Designing an antibody against an ArsR family regulator

How can an antibody grip a surface where greasy side chains sit among long, flexible, charged ones? That is the problem posed by this DNA-binding transcriptional regulator of the ArsR family, from Actinomycetes. Nonpolar groups reward a close fit, while any charge that gets buried needs a partner to replace the water it loses. All structures and binding outcomes here are computed predictions, not measurements.

Target sequence: MSVDAVLGALADPTRRELLDVLAELGQASATTLGARLPVTRQAVMKHLLVLEQAGLVSSWRAGRQVLYQVESGPLEGASRYLSGLASSWDRRLAMLKRVAEQ

Starting antibody Fv: VH: EVQLVESGGGLVQPGRSLTLSCGASGFTFSSYNMHWVRQAPGKGLEWVSGIIIIIDYIGYADSVKGRFIISRDNAKNSLYLHMRSLTAEDTALYYCAKVLRDGDDIDSYFDYWGQGTLVTVSS VL: QSVLTQPPSVSAAPGQKVAISCSGSTSYLERNSASWYQQFPGTAPKLLLYDNNKRPSGIPDRFSGSKSGTSATLGITGLQTGDEAVYFCSTYDFKTLAALFGGGTKLTVL

Numbering is sequential along each chain. Antibody residues are marked VH or VL, and unmarked residues belong to the target. The site combines a helical face bearing Met45, Lys46, Leu49 and Glu52 with strands and a loop bearing Trp60, Arg61, Arg64 and Val66. Each trial alters the baseline, the best design so far.

Problem 1. What is the expected affinity change for VH Ile55Trp/Asp56Asn/Asp105Gln?

Solution. A large decrease, with no reliable bound structure. In the baseline, VH Ile55 in CDR-H2 rests against Met45 and Lys46, VH Asp56 forms a salt bridge with Lys46, and VH Asp105 in CDR-H3 grazes Arg61 and Arg64. Adding bulk and removing negative charge near basic residues could both hurt, but this trial cannot separate them.

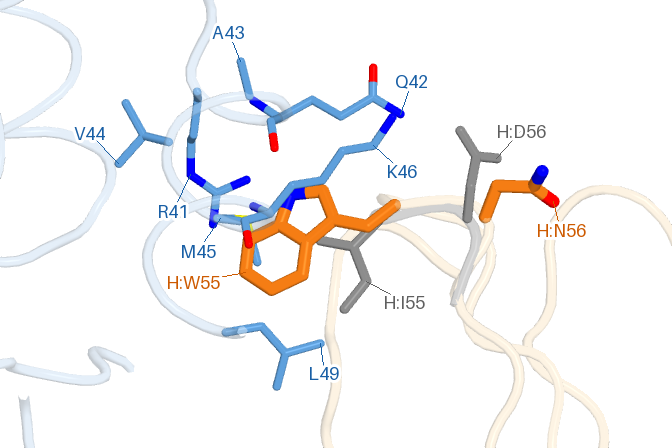
VH Ile55Trp/Asp56Asn laid onto the baseline pose near Gln42, Met45 and Lys46, with old side chains gray, new ones orange and target residues blue. In every panel, a dashed line is a polar contact in that particular model; a bond that most other predictions lack is treated as absent in the text.

Problem 2. Is VL Phe94Tyr a stronger binder in the model?

Solution. No, it is predicted to be far weaker. VL Phe94 in CDR-L3 lies against Ser59, Trp60, Arg61 and Val66, whereas the variant cannot be placed with confidence. Tyrosine adds only a hydroxyl, so this spot may lack either room or a partner for a polar tip.

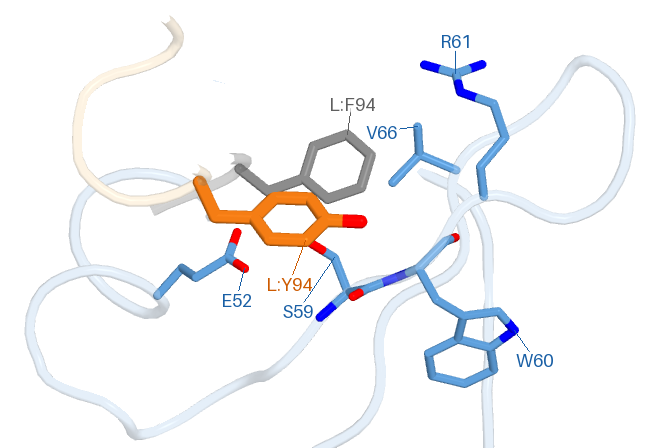
VL Phe94Tyr beside Ser59, Trp60, Arg61 and Val66.

Problem 3. Is VH Ile55Trp alone predicted to bind more strongly?

Solution. No, it appears to bind much more weakly, again without a dependable pose. A broad indole ring probably cannot fit where isoleucine meets Met45 and Lys46. This change would suffice to explain the first trial, leaving the two aspartate changes unjudged.

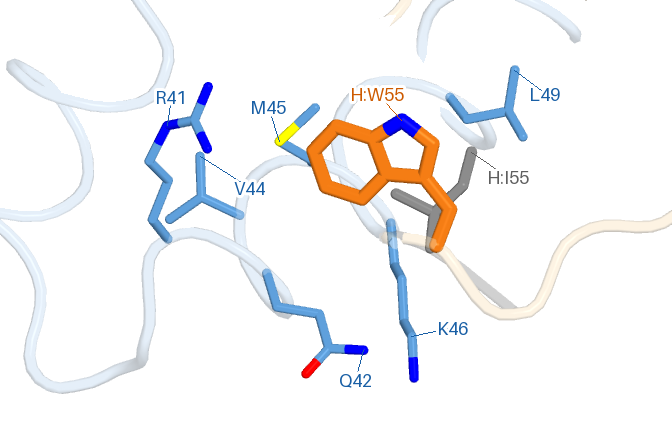
VH Ile55Trp laid onto the baseline pose near Met45, Lys46 and Leu49.

Problem 4. Is VL Lys95Arg estimated to strengthen, weaken or preserve binding?

Solution. It preserves it, by this estimate. In CDR-L3, either side chain lies along Glu52 and Gln53, with a backbone hydrogen bond to Gln53. Both are long and positive, which plausibly suits a neighbouring glutamate. A close approach of like charges, VH Arg101 and Arg64, disappears without evident benefit. Lysine stays.

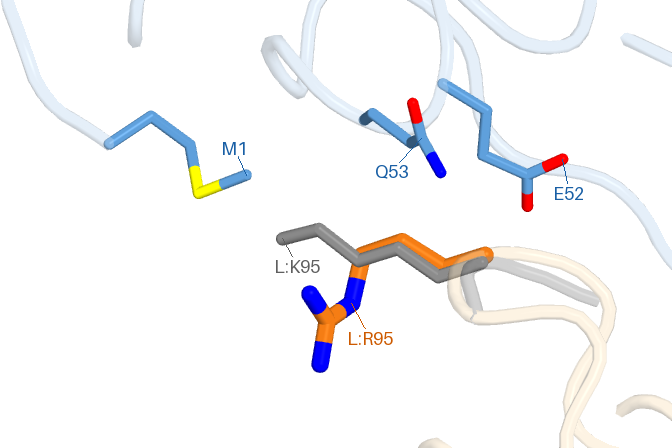
VL Lys95Arg beside Met1, Glu52 and Gln53.

Problem 5. Is VH Ile106Tyr a weaker or stronger predicted partner for the target?

Solution. Stronger, it appears. The isoleucine in CDR-H3 only brushes Met45, while tyrosine settles against it and makes a backbone hydrogen bond to Arg61. VL Asn32 also comes to rest on Arg61. Aromatic rings pair well with methionine, and the larger side chain probably fills unused space. This variant becomes the baseline.

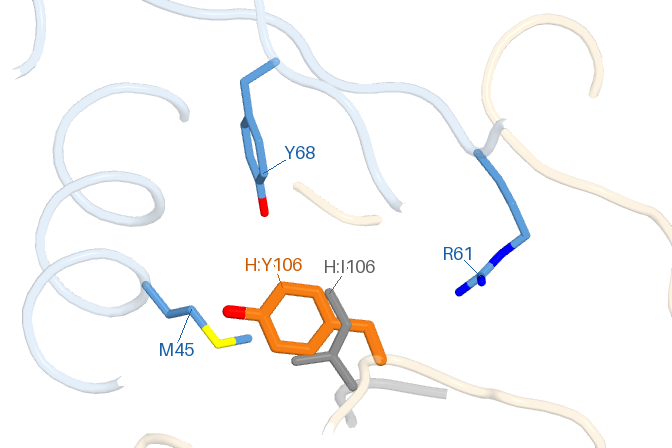
VH Ile106Tyr with Met45, Arg61 and Tyr68.

Problem 6. Is VL Ser33Thr/Asp51Ser/Lys95Asp expected to be favourable for binding?

Solution. No, it is predicted to be highly unfavourable, and no convincing complex emerges. VL Ser33 in CDR-L1 and VL Asp51 in CDR-L2 have only marginal contact with Arg61 in the baseline. The natural suspect is VL Lys95Asp, which puts a short acid beside Glu52, though the other changes may contribute.

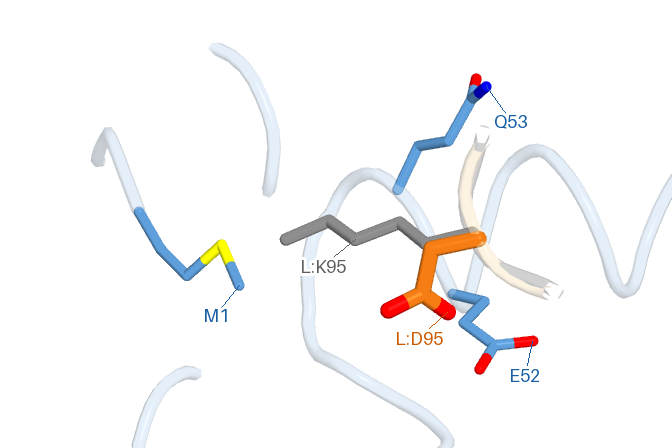
VL Lys95Asp laid onto the baseline pose near Met1, Glu52 and Gln53.

Problem 7. What affinity change is expected for VL Arg31Lys?

Solution. None to speak of. Like arginine, lysine at this CDR-L1 position leans on Trp60 and makes a backbone-to-backbone hydrogen bond with Arg61. VL Asn32 loses its packing against Arg61 at no apparent cost. One long, basic side chain seems to stand in for the other, and the baseline is unchanged.

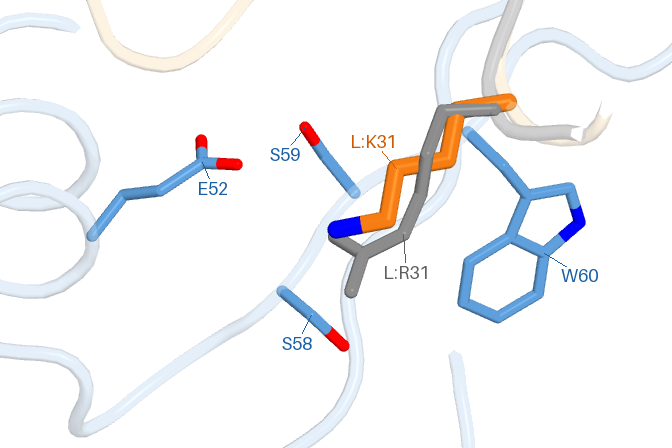
VL Arg31Lys near Glu52, Ser59 and Trp60.

Problem 8. Is VL Arg31Gln modelled as a stronger binder?

Solution. No, it is a weaker one in the model. Glutamine keeps the same contacts with Trp60 and Arg61, so these do not explain the drop. Elsewhere, VL Lys95 reaches Met1 and VH Arg101 moves close to the like-charged Arg61. Since lysine is tolerated at VL 31, the lost positive charge may matter.

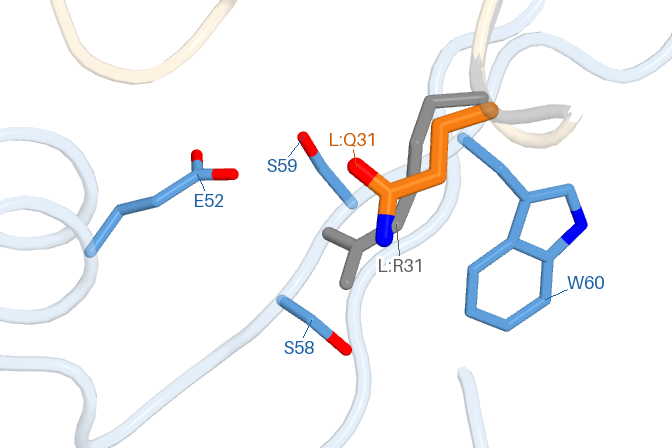
VL Arg31Gln near Glu52, Ser59 and Trp60.

Problem 9. Is VL Lys95Asn predicted to bind more strongly?

Solution. No, it appears to bind far more weakly, with no trustworthy pose. Asparagine has neither the reach of lysine along Glu52 and Gln53 nor its charge. Together with the tolerated arginine, this suggests that the position needs length, positive charge or both.

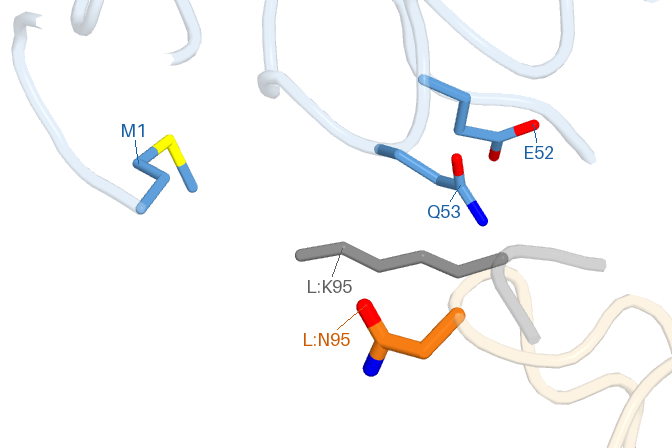
VL Lys95Asn beside Met1, Glu52 and Gln53.

Problem 10. Is VH Tyr106Phe with VL Phe94Leu/Leu97Pro estimated to strengthen, weaken or preserve binding?

Solution. It weakens it, by this estimate. VH Phe106 still meets Met45 but lacks the backbone hydrogen bond to Arg61. VL Leu94 keeps Ser59, Trp60 and Val66 while letting go of Arg61. VL Pro97 in CDR-L3 touches Leu49 as leucine does, and VL Thr96 gains a backbone hydrogen bond to Gln53. A looser hold on Arg61 or a stiffened loop could be responsible, but no change is isolated.

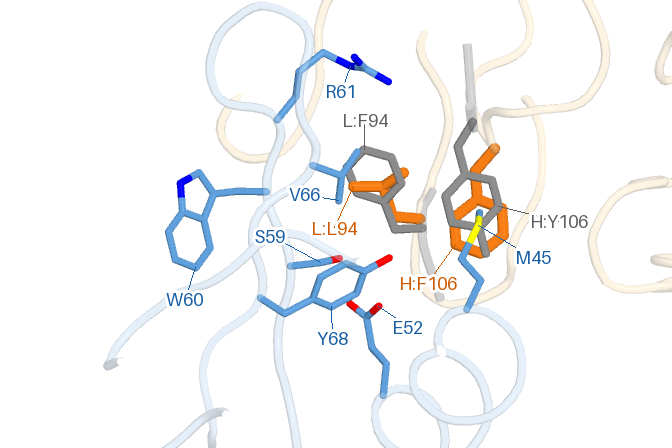
VL Phe94Leu and VH Tyr106Phe among Met45, Trp60, Arg61 and Val66.

Problem 11. Is VL Asn32Glu a weaker or stronger predicted partner?

Solution. Much weaker, it appears, and its placement is uncertain. In the baseline, VL Asn32 in CDR-L1 both touches and hydrogen bonds to Arg61. An acid facing arginine looks attractive on paper, but glutamate is a carbon longer and may not fit the same geometry.

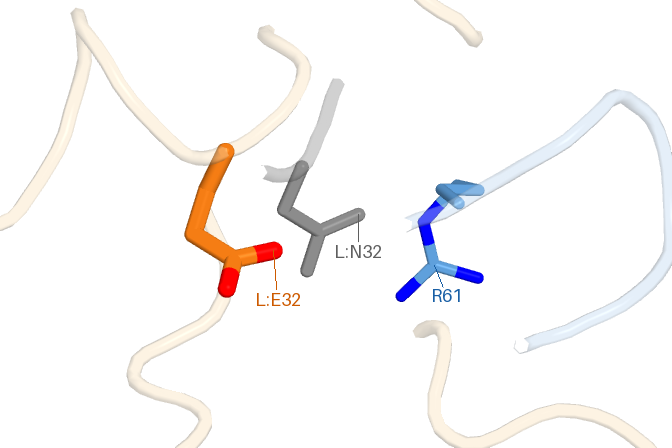
VL Asn32Glu beside Arg61.

Problem 12. Is VL Phe94Leu alone expected to be favourable for binding?

Solution. Yes, the prediction is favourable. Leucine retains Ser59, Trp60 and Val66 but gives up Arg61, and VH Asp104 loses a backbone hydrogen bond to Arg41. These losses do not explain a gain, though a smaller nonpolar group may sit more comfortably here. The setback in trial 10 therefore probably involves VH Tyr106Phe, VL Leu97Pro or both. VL Leu94 joins the baseline.

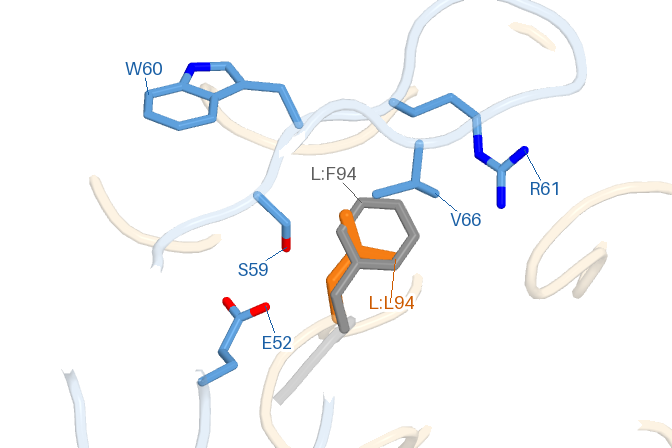
VL Phe94Leu beside Ser59, Trp60, Arg61 and Val66.

Problem 13. What is the expected affinity change for VH Ile55Gln with VL Asp51Val/Leu97Pro?

Solution. A steep decrease, with no credible bound arrangement. Glutamine brings a polar group to the isoleucine's place against Met45 and Lys46, and proline constrains the loop that meets Leu49. VL Asp51 has no consistent target contact in this baseline. The blame cannot be divided among them.

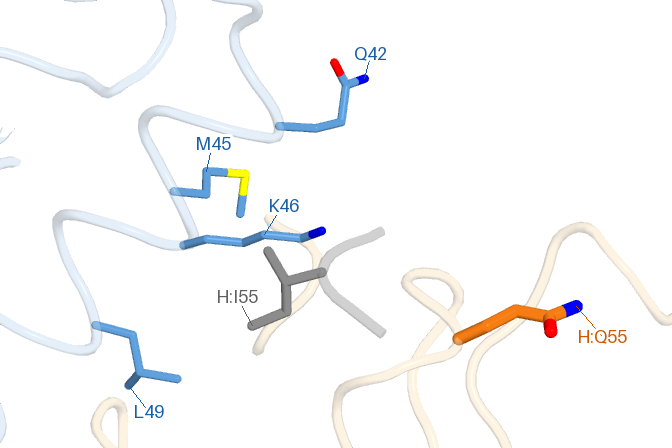
VH Ile55Gln laid onto the baseline pose near Met45, Lys46 and Leu49.

Problem 14. Is VH Gly103Asp/Asp104Trp with VL Arg31Lys a stronger binder in the model?

Solution. Yes, it is predicted to be stronger. In CDR-H3, VH Gly103 has no lasting contact, whereas aspartate makes a salt bridge and a backbone hydrogen bond with Arg64. VH Trp104 covers Gly63 as well as Arg64, which its predecessor already touches, and VH Arg101 withdraws from Arg64. VL Lys31 keeps the backbone bond to Arg61 and restores packing on Trp60. Since VL Arg31Lys was neutral earlier, better chemistry around Arg64 is the likely cause, though unproven. All three changes enter the baseline.

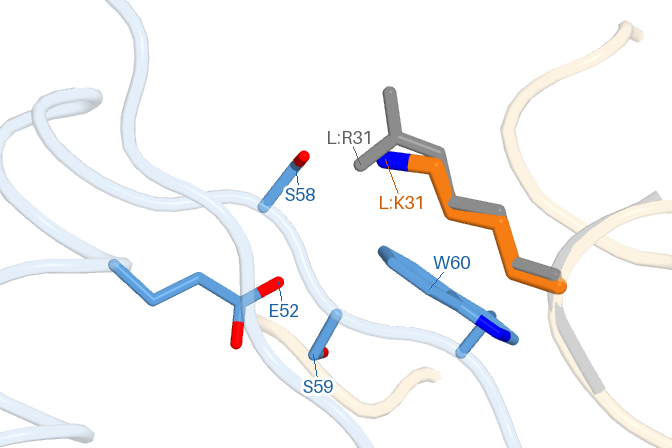
VL Arg31Lys near Glu52, Ser58, Ser59 and Trp60.

Problem 15. Is VH Trp104Leu/Tyr106Leu with VL Leu94Asp predicted to bind more strongly?

Solution. No, it appears to bind far more weakly, and no pose is well supported. The variant removes the aromatic rings lying against Gly63, Arg64 and Met45, and puts a charge where leucine meets Trp60 and Val66. Any of these could be costly.

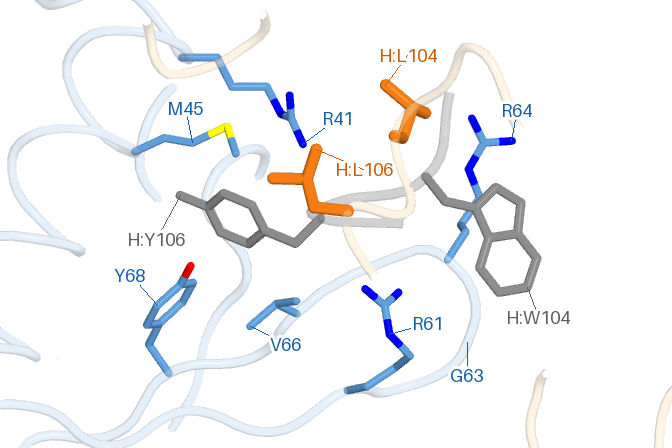
VH Trp104Leu/Tyr106Leu laid onto the baseline pose near Met45, Arg61, Gly63 and Arg64.

Problem 16. Is VL Asn32Asp estimated to strengthen, weaken or preserve binding?

Solution. It preserves it, by this estimate. Aspartate stays against Arg61 and turns the hydrogen bond into a salt bridge, whose benefit may be offset by the cost of shedding water. Its tolerance suggests that glutamate's trouble on an earlier baseline was length rather than charge. Asparagine stays.

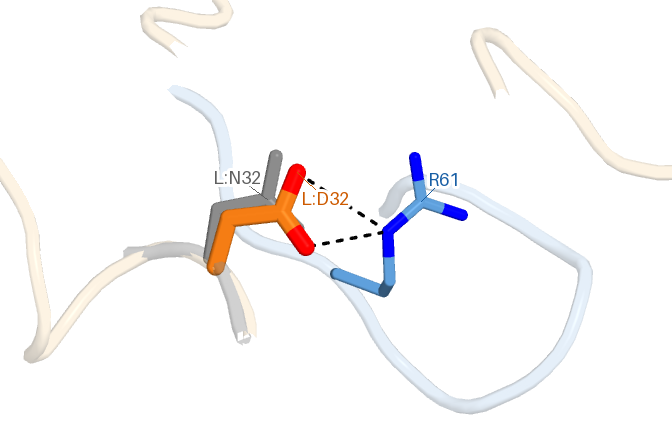
VL Asn32Asp beside Arg61.

The best design comes from trial 14 and carries VH Gly103Asp/Asp104Trp/Ile106Tyr and VL Arg31Lys/Phe94Leu. It is predicted to bind far better than the start, with a confidently modelled interface.

Final sequence: VH: EVQLVESGGGLVQPGRSLTLSCGASGFTFSSYNMHWVRQAPGKGLEWVSGIIIIIDYIGYADSVKGRFIISRDNAKNSLYLHMRSLTAEDTALYYCAKVLRDDWDYDSYFDYWGQGTLVTVSS VL: QSVLTQPPSVSAAPGQKVAISCSGSTSYLEKNSASWYQQFPGTAPKLLLYDNNKRPSGIPDRFSGSKSGTSATLGITGLQTGDEAVYFCSTYDLKTLAALFGGGTKLTVL

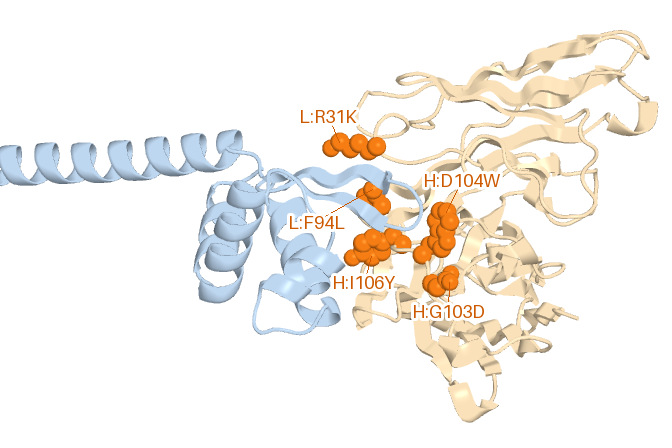
The whole final complex, with the target pale blue, the antibody pale orange and side chains that differ from the start as orange spheres.

So what does this target want? On the helical face, the predictions favor a compact nonpolar VH Ile55 and an aromatic VH Tyr106 against Met45, with lysine or arginine at VL 95 beside Glu52 and Gln53. VH Asp56 pairs with Lys46, and VH Tyr57 and VL Leu97 cover Leu49, although none of these three is tested alone.

Along the strands, they favor leucine at VL 94 against Trp60 and Val66, a basic residue at VL 31, and a short asparagine or aspartate at VL 32 facing Arg61. Around Arg64, they favor the acid and aromatic ring of VH Asp103 and VH Trp104, judged only together. In the final model, the unchanged VH Asp105 also forms a salt bridge with Arg41 and hydrogen bonds with Arg61, Arg64 and Val66.

The predictions argue against tryptophan at VH 55, tyrosine at VL 94, asparagine at VL 95, glutamate at VL 32 and, less sharply, glutamine at VL 31. Throughout, they favor side chains that match the available space as well as the nearby charge.